Side-chain replacements at the interface of a nanobody with a Xenorhabdus DUF4440 protein

The target was a DUF4440 domain-containing protein from Xenorhabdus. Its binding site spanned a helical surface and the neighboring strands and loops, where hydrophobic side chains lay among several lysines.

Target sequence: MVQESVAIFALLKNLEVSLHGKKRNNADWLNMVLHDDFLEISKSGYVYTKKDVFDVLTTEIKTNFQIFSKEFSMTFFDGNIALLTYQSYEIDRTGNPFNQALRSSIWQLSLTDQWQLRFHQGTLMPV

Starting nanobody (VHH) sequence: DVQLVESGGGLVQPGGSLRLSCAASGFTKNIDAMGWFRQAPGKEREFIGAIEILGEITFYAVSVKGRFTISRDNSKNTLYLQMNSLRPEDTAVYYCAAGSYFSLKDSDYVYWGQGTLVTVSS

This is the structural model for those sequences.
């Protein structure tokens, strides 16, 4: 099934933002959204598999920090692969941004028409 | 382009409540953040609070945290500011703002309403 690129962009932005916040600790949702061969390279330089990310996020103690996103861009390939790039950041108590990072994600459409995160990498922005 | 229209301002006694509305219309597809600012006479414009729309993440200035609440009606493209326990120092023109990302800086918001006056006075 082919979706229009505008609708796909909106969907993938929503899924990506949900991983930063409101659904990042939900085990059933994570299992559905993460491709079984998912690989992440964190902004700290560590490599995580789906199992690693699943274990970290489902046991994570919730905190007050919030991750914001801006400057989303999507490149769509062959109807079933999308590259999503953006900037993430956090806001301290005084309103100053910190932990600014450039992000790239590869999303892949499954055989059952589910978009799944296949690859994610963060790179800390220079101060 | 995007048009923002605030409503709900008025005169209220200290300790009272008001609810402001901001209706967004026009080409809103690039709006990912909306917020409230206020400006009292002779003062600089002050950040009150904002929401990152997709994340549903709100952030409030310390001066209003716990008293003011931001909410949004996605079906109407309308942002609300519920103001409780109002104080005389909350007297200001309240502005709705919109932009492509969340920020505490007014210069990062592209679209602005004309403002609605809130007066808190006994």
């Amino acid at each position: 099934m082919v979706q229009e690129s505008v609708a796909i962009f909106a969907l993938l932005k929503n899924l990506e933002v949900s991983l930063h916040g409101k659904k990042r600790n939900n085990a059933d949702w994570l299992n559905m959204v993460l491709h079984d061969d998912f690989l992440e390279i964190s902004k700290s330089g560590y490599v995580y598999t789906k199992k690693d990310v699943f274990d970290v996020l489902t046991t994570e103690i919730k905190t007050n920090f919030q991750i914001f996103s801006k400057e989303f861009s999507m490149t769509f390939f062959d109807g079933n692969i999308a590259l999503l790039t953006y900037q993430s950041y956090e806001i301290d108590r005084t309103g100053n941004p910190f932990n600014q990072a450039l992000r790239s994600s590869i999303w892949q459409l499954s055989l059952t028409d589910q978009w799944q995160l296949r690859f994610h990498q963060g790179t800390l922005m220079p101060v | 382009d995007v048009q923002l229209v605030e409503s709900g301002g008025g005169l209220v006694q200290p300790g009272g409540s008001l609810r402001l509305s901001c209706a967004a219309s026009g080409f809103t597809k690039n709006i990912d953040a909306m917020g409230w600012f206020r400006q009292a006479p002779g003062k600089e414009r002050e950040f009150i609070g904002a929401i990152e729309i997709l994340g549903e993440i709100t952030f409030y200035a310390v001066s209003v945290k716990g008293r003011f609440t931001i909410s949004r009606d996605n079906s109407k493209n309308t942002l609300y500011l519920q103001m409780n326990s109002l104080r005389p120092e909350d007297t200001a023109v309240y502005y709705c703002a919109a932009g492509s990302y969340f920020s505490l800086k007014d210069s990062d918001y592209v679209y602005w309403g004309q403002g609605t006056l809130v007066t808190v006075s006994s």

All complexes were modeled, and every binding outcome was predicted from them rather than measured. Residues were numbered sequentially along each chain, not by an antibody scheme.

At the start, Asp32 in the binder's CDR1 formed a salt bridge with target Lys13. In CDR2, Glu52 and Ile57 lay against target Phe68, Leu54 met the target helix, Glu56 paired with target Lys22, and Phe59 rested on target Ile91. From CDR3, Tyr101, Phe102 and Leu104 reached the target's strands and an adjoining loop. Each mutant was made from and compared with the running best, initially this design.

I57G+L104F was computed to be strongly unfavorable. Binder Ile57 had covered target Gln66 and Phe68, and binder Leu104 had rested on target Gly95. Glycine removed a side chain and may have loosened CDR2, while phenylalanine may have crowded the target loop, but the mutant could not be placed reliably enough to tell.

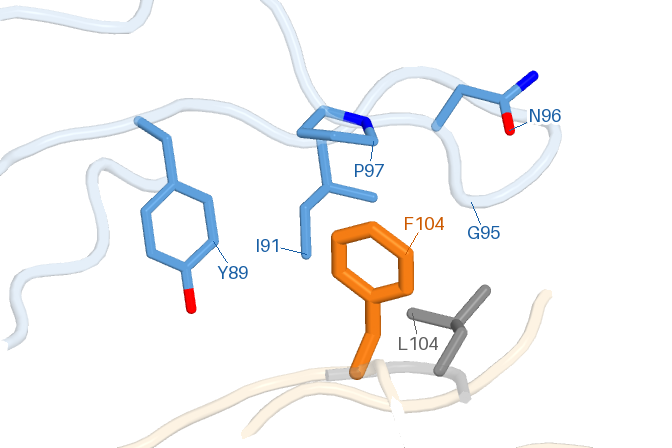
L104F near target Ile91, Gly95 and Asn96, with the old side chain gray, the new one orange and target residues blue. Only one of the repeated predictions is pictured each time, with dashes for its possible hydrogen bonds; the text counts only contacts that most of the models share.

K29T+D32E+G55K+L104F was also computed to be highly unfavorable. Binder Lys29 and Gly55 had only grazed the target, whereas Asp32 had held a salt bridge. No dependable complex emerged. The longer glutamate might have misaligned that bridge, and the new lysine might have been repelled by target Lys22.

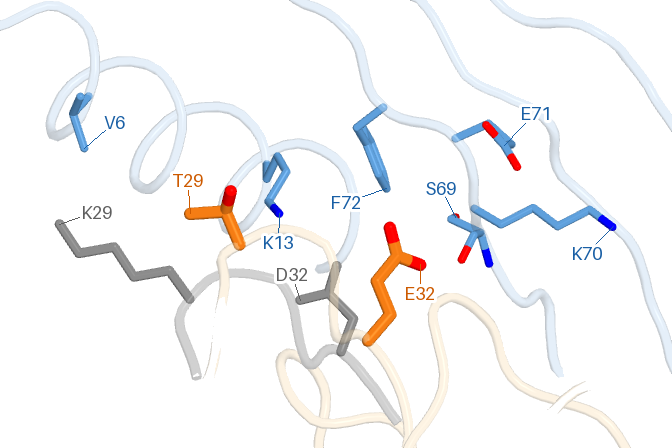
D32E and K29T, overlaid on the earlier pose, near target Val6, Lys13 and Ser69.

For K29L+E52D, the computed effect was unfavorable. Binder Lys29 had brushed target Val6, while binder Glu52 had both lain against target Phe68 and hydrogen-bonded to the backbone of target Ser69. Aspartate kept the charge but was one methylene shorter, so lost reach was a plausible cause, although the new contacts were uncertain.

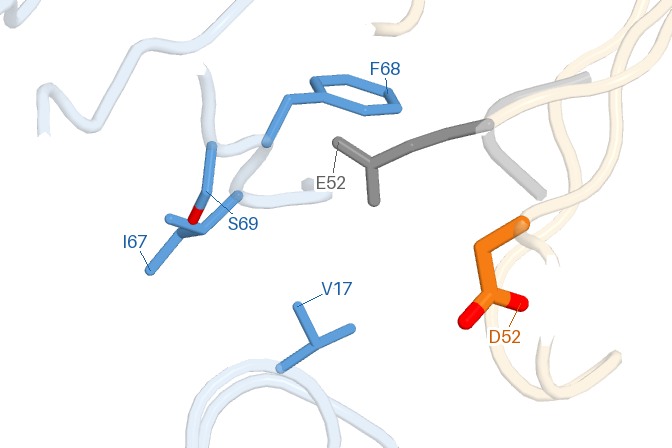
E52D beside target Val17, Phe68 and Ser69.

The mutant I57S+Y101D+F102V was computed to be very unfavorable. Binder Tyr101 had lain along target Lys70, and binder Ile57 and Phe102 had both touched target Phe68. Shrinking all three together may have removed too much contact surface, but without a credible binding orientation no single replacement could be blamed.

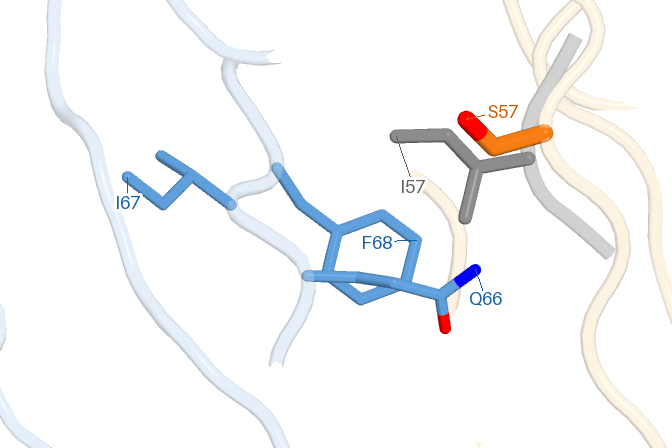
I57S, overlaid on the earlier pose, near target Gln66, Ile67 and Phe68.

D32I+E52R+I57L+Y101A produced a large unfavorable change in predicted binding. It removed the partner of target Lys13, reversed the charge beside target Ser69, reshaped a contact with target Phe68 and took the ring away from target Lys70. Its placement was unresolved, though trading two acids for a hydrophobe and a base probably suited this lysine-rich site poorly.

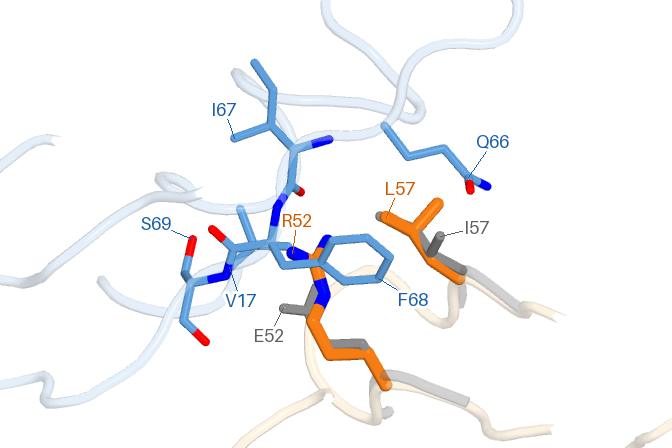
E52R and I57L, overlaid on the earlier pose, with target Gln66, Phe68 and Ser69.

Within CDR3, Y101N+F102S was computed to be markedly unfavorable. The two binder rings had covered target Lys70, Phe68 and Ile91, and the mutant had no well-defined position. Small polar side chains were presumably poor partners for the nonpolar parts of these strand residues.

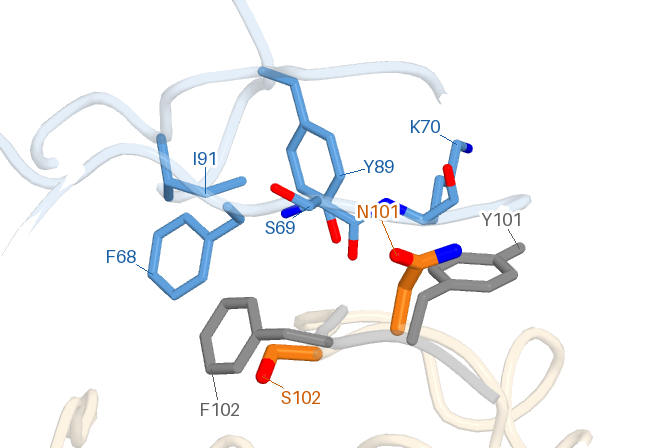
Y101N and F102S, overlaid on the earlier pose, with target Phe68, Lys70 and Ile91.

The prediction for E52I+Y101D was likewise strongly unfavorable. Isoleucine could not reproduce the glutamate's hydrogen bond to target Ser69, and aspartate offered target Lys70 an opposite charge but far less surface than tyrosine. Either loss might have mattered, since the complex was too uncertain to inspect.

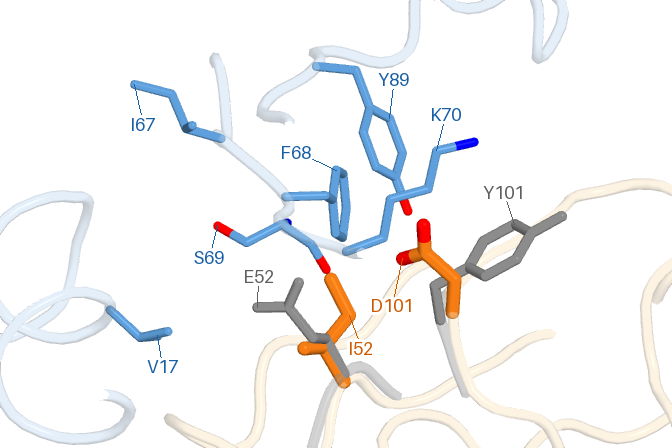
E52I and Y101D, overlaid on the earlier pose, near target Phe68, Ser69 and Lys70.

I57V+F102Y was computed to be highly unfavorable, conservative though both replacements were. Both original binder residues had contacted target Phe68, and Phe102 had also made a backbone hydrogen bond to target Tyr89. The added hydroxyl may have lacked room, or valine may have fitted poorly, but no reliable structure distinguished these explanations.

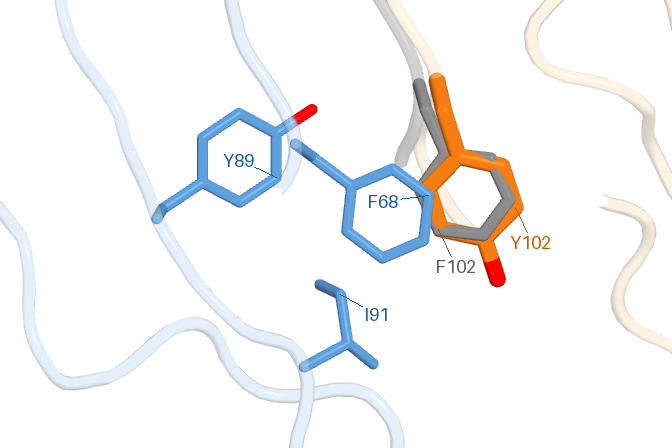
F102Y among target Phe68, Tyr89 and Ile91.

With E52D+I57G+Y101D+L104I, the computed outcome was very unfavorable. The replacements shortened side chains that had met target Phe68, Ser69 and Lys70, and moved a branch point beside target Gly95. The lack of a settled binding mode may have reflected several contacts weakening together.

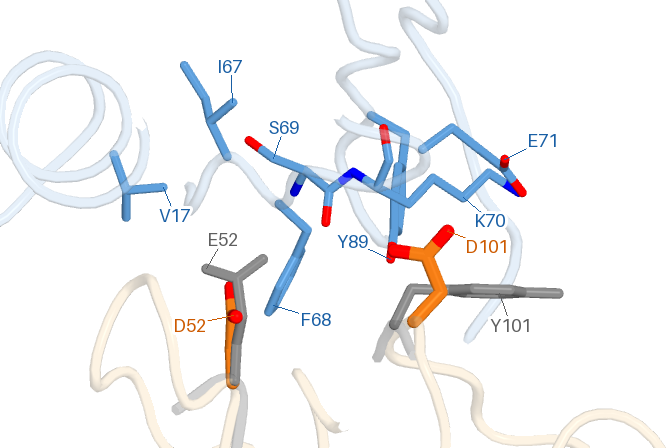
E52D and Y101D, overlaid on the earlier pose, beside target Phe68, Ser69 and Lys70.

E52K+Y101D was computed to be unfavorable by a wide margin. Unlike glutamate, lysine could not accept a hydrogen bond from the backbone of target Ser69, and the ring against target Lys70 was again absent. These remained chemical inferences, as the new contacts could not be assigned.

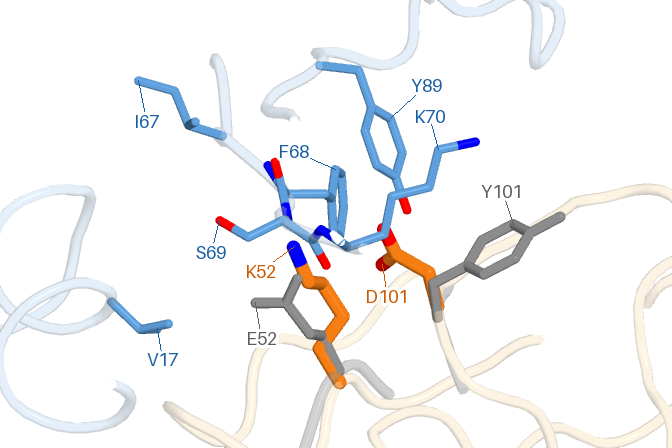
Y101D and E52K, overlaid on the earlier pose, with target Phe68, Ser69 and Lys70.

The computed result for E52D+I57N+Y101D was also strongly unfavorable. The original side chains had spanned the target from Gln66 to Lys70, and no trustworthy arrangement took their place. Because E52D and Y101D had both appeared in other unfavorable mutants, the result said little about I57N itself. The starting design remained the running best.

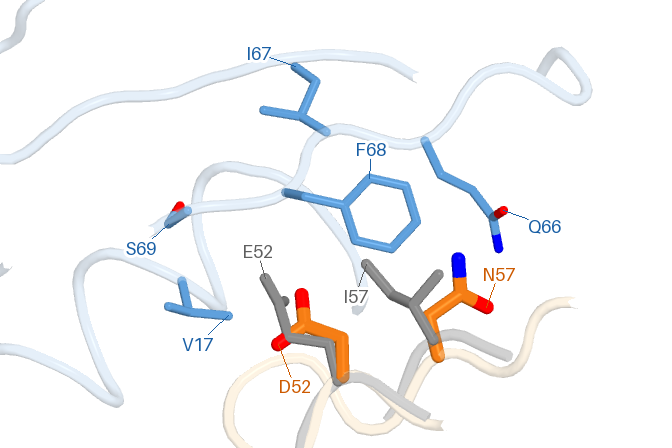
I57N and E52D, overlaid on the earlier pose, near target Gln66, Ile67, Phe68 and Ser69.

D32N+F59E was computed to be favorable and became the running best. Binder Asn32 gave up the salt bridge to target Lys13 and only skimmed target Ser69. Binder Glu59 lost the phenylalanine's contact with target Ile91 and scarcely reached target Gln66 and Phe68. Elsewhere, binder Lys105 gained a hydrogen bond to target Asn96, which may have compensated, but the contacts at the replaced positions did not explain the gain.

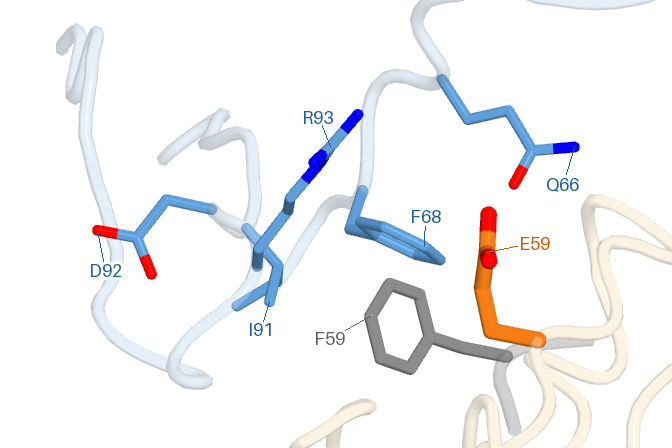
F59E near target Gln66, Phe68 and Ile91.

For I57N+E59F+L104V, the prediction was favorable, and all three were carried forward. Binder Asn57 stayed against target Gln66 and Phe68 and added a hydrogen bond to the backbone of target Ile67, which an isoleucine side chain could not make. The restored binder Phe59 covered target Ile91 and Gly95, and binder Val104 still reached that glycine. The backbone of binder Thr58 gained a hydrogen bond to target Gln66, while the bond to target Asn96 disappeared. Polar anchoring and recovered hydrophobic contact may both have contributed.

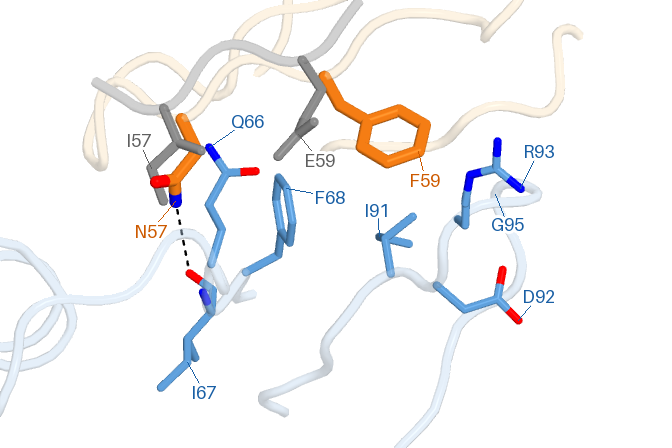
I57N and E59F with target Gln66, Ile67, Phe68 and Ile91.

K29L+N32D+L54A+F102V was computed to be favorable and replaced the running best. On the target helix, binder Leu29 settled against Val6, binder Asp32 recovered the salt bridge to Lys13, and binder Ala54 touched Asn14 as well as Val17. Binder Val102 lost contact with target Ile91 but kept target Phe68 and the backbone hydrogen bond to target Tyr89.

CDR2 also adjusted. Its Glu52 reached target Val17, its Phe59 reached target Phe68, and its Asn57 exchanged contact with target Gln66 for a hydrogen bond to the backbone of target His20. The smaller side chains may have allowed closer seating, though no replacement was isolated. K29L and F102V had each appeared in an unfavorable mutant, which illustrated the risk of judging a replacement by one combination.

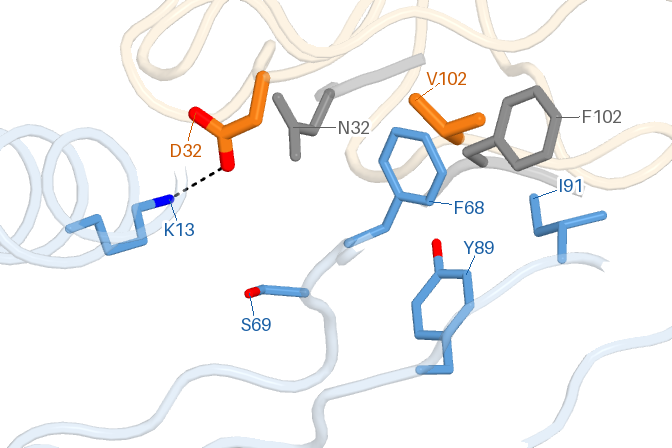
F102V and N32D with target Lys13, Phe68 and Tyr89.

D32S+G55F was computed to be strongly unfavorable and was not kept. Serine could not sustain the salt bridge with target Lys13, and phenylalanine put a large ring where binder Gly55 had skirted target Val17, Ser18, Gly21 and Lys22. The complex was poorly defined. Since an earlier favorable mutant had also lost the bridge, crowding was perhaps the likelier cause.

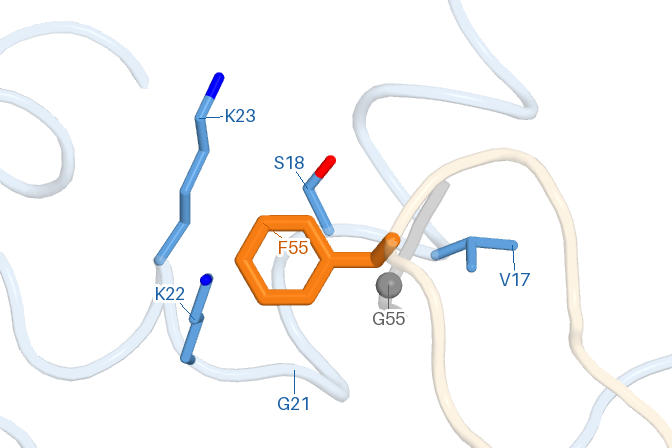
G55F beside target Val17, Ser18, Gly21 and Lys22.

The computed effect of N30D+G55S was favorable, and both replacements were retained. Binder Ser55 rested against target Val17 and His20, where glycine had made only glancing contact with the helix, suggesting that a small side chain filled a gap. Binder position 30 made no persistent target contact before or after, although an electrostatic or conformational contribution could not be excluded.

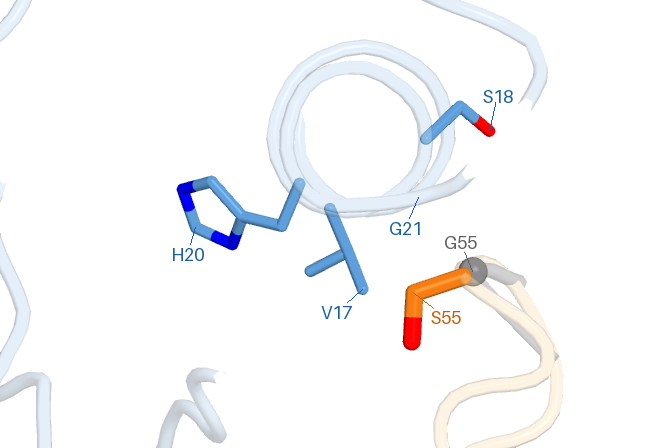
G55S beside target Val17, Ser18 and His20.

This last mutant was the best overall, with a confidently modeled interface and predicted binding far more favorable than at the start. It differed from the starting design by K29L+N30D+L54A+G55S+I57N+F102V+L104V.

Final nanobody sequence: DVQLVESGGGLVQPGGSLRLSCAASGFTLDIDAMGWFRQAPGKEREFIGAIEIASENTFYAVSVKGRFTISRDNSKNTLYLQMNSLRPEDTAVYYCAAGSYVSVKDSDYVYWGQGTLVTVSS

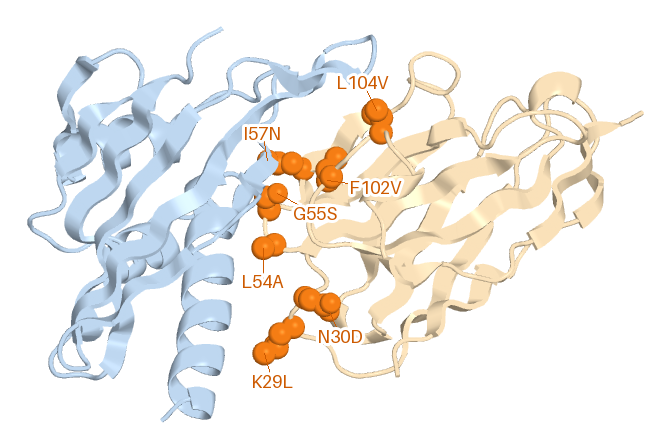
The final complex, with the target pale blue, the binder pale orange and side chains that differ from the start as orange spheres.

Taken together, the predictions favored a binder that surrounded target Phe68 and hydrogen-bonded to the nearby backbone. Binder Glu52 and Asn57 served both purposes, while Phe59 and Val102 supplied nonpolar contact. Along the target helix, the favored binder residues were a hydrophobic Leu29, small Ala54 and Ser55, and acidic Asp32 and Glu56 opposite target Lys13 and Lys22. Binder Tyr101 covered target Lys70, and binder Val104 and framework Val62 met the target loop at Gly95 and Arg93, respectively.

The predictions argued against replacing binder Glu52 or Tyr101, since every mutant that did so was unfavorable. They also disfavored combinations carrying a large residue at binder position 55, glycine at 57, serine or tyrosine at 102, or phenylalanine at 104, whereas positions 32 and 59 tolerated change in one setting. Because every mutant carried several replacements, these predicted preferences were firmer for the combinations than for any single residue.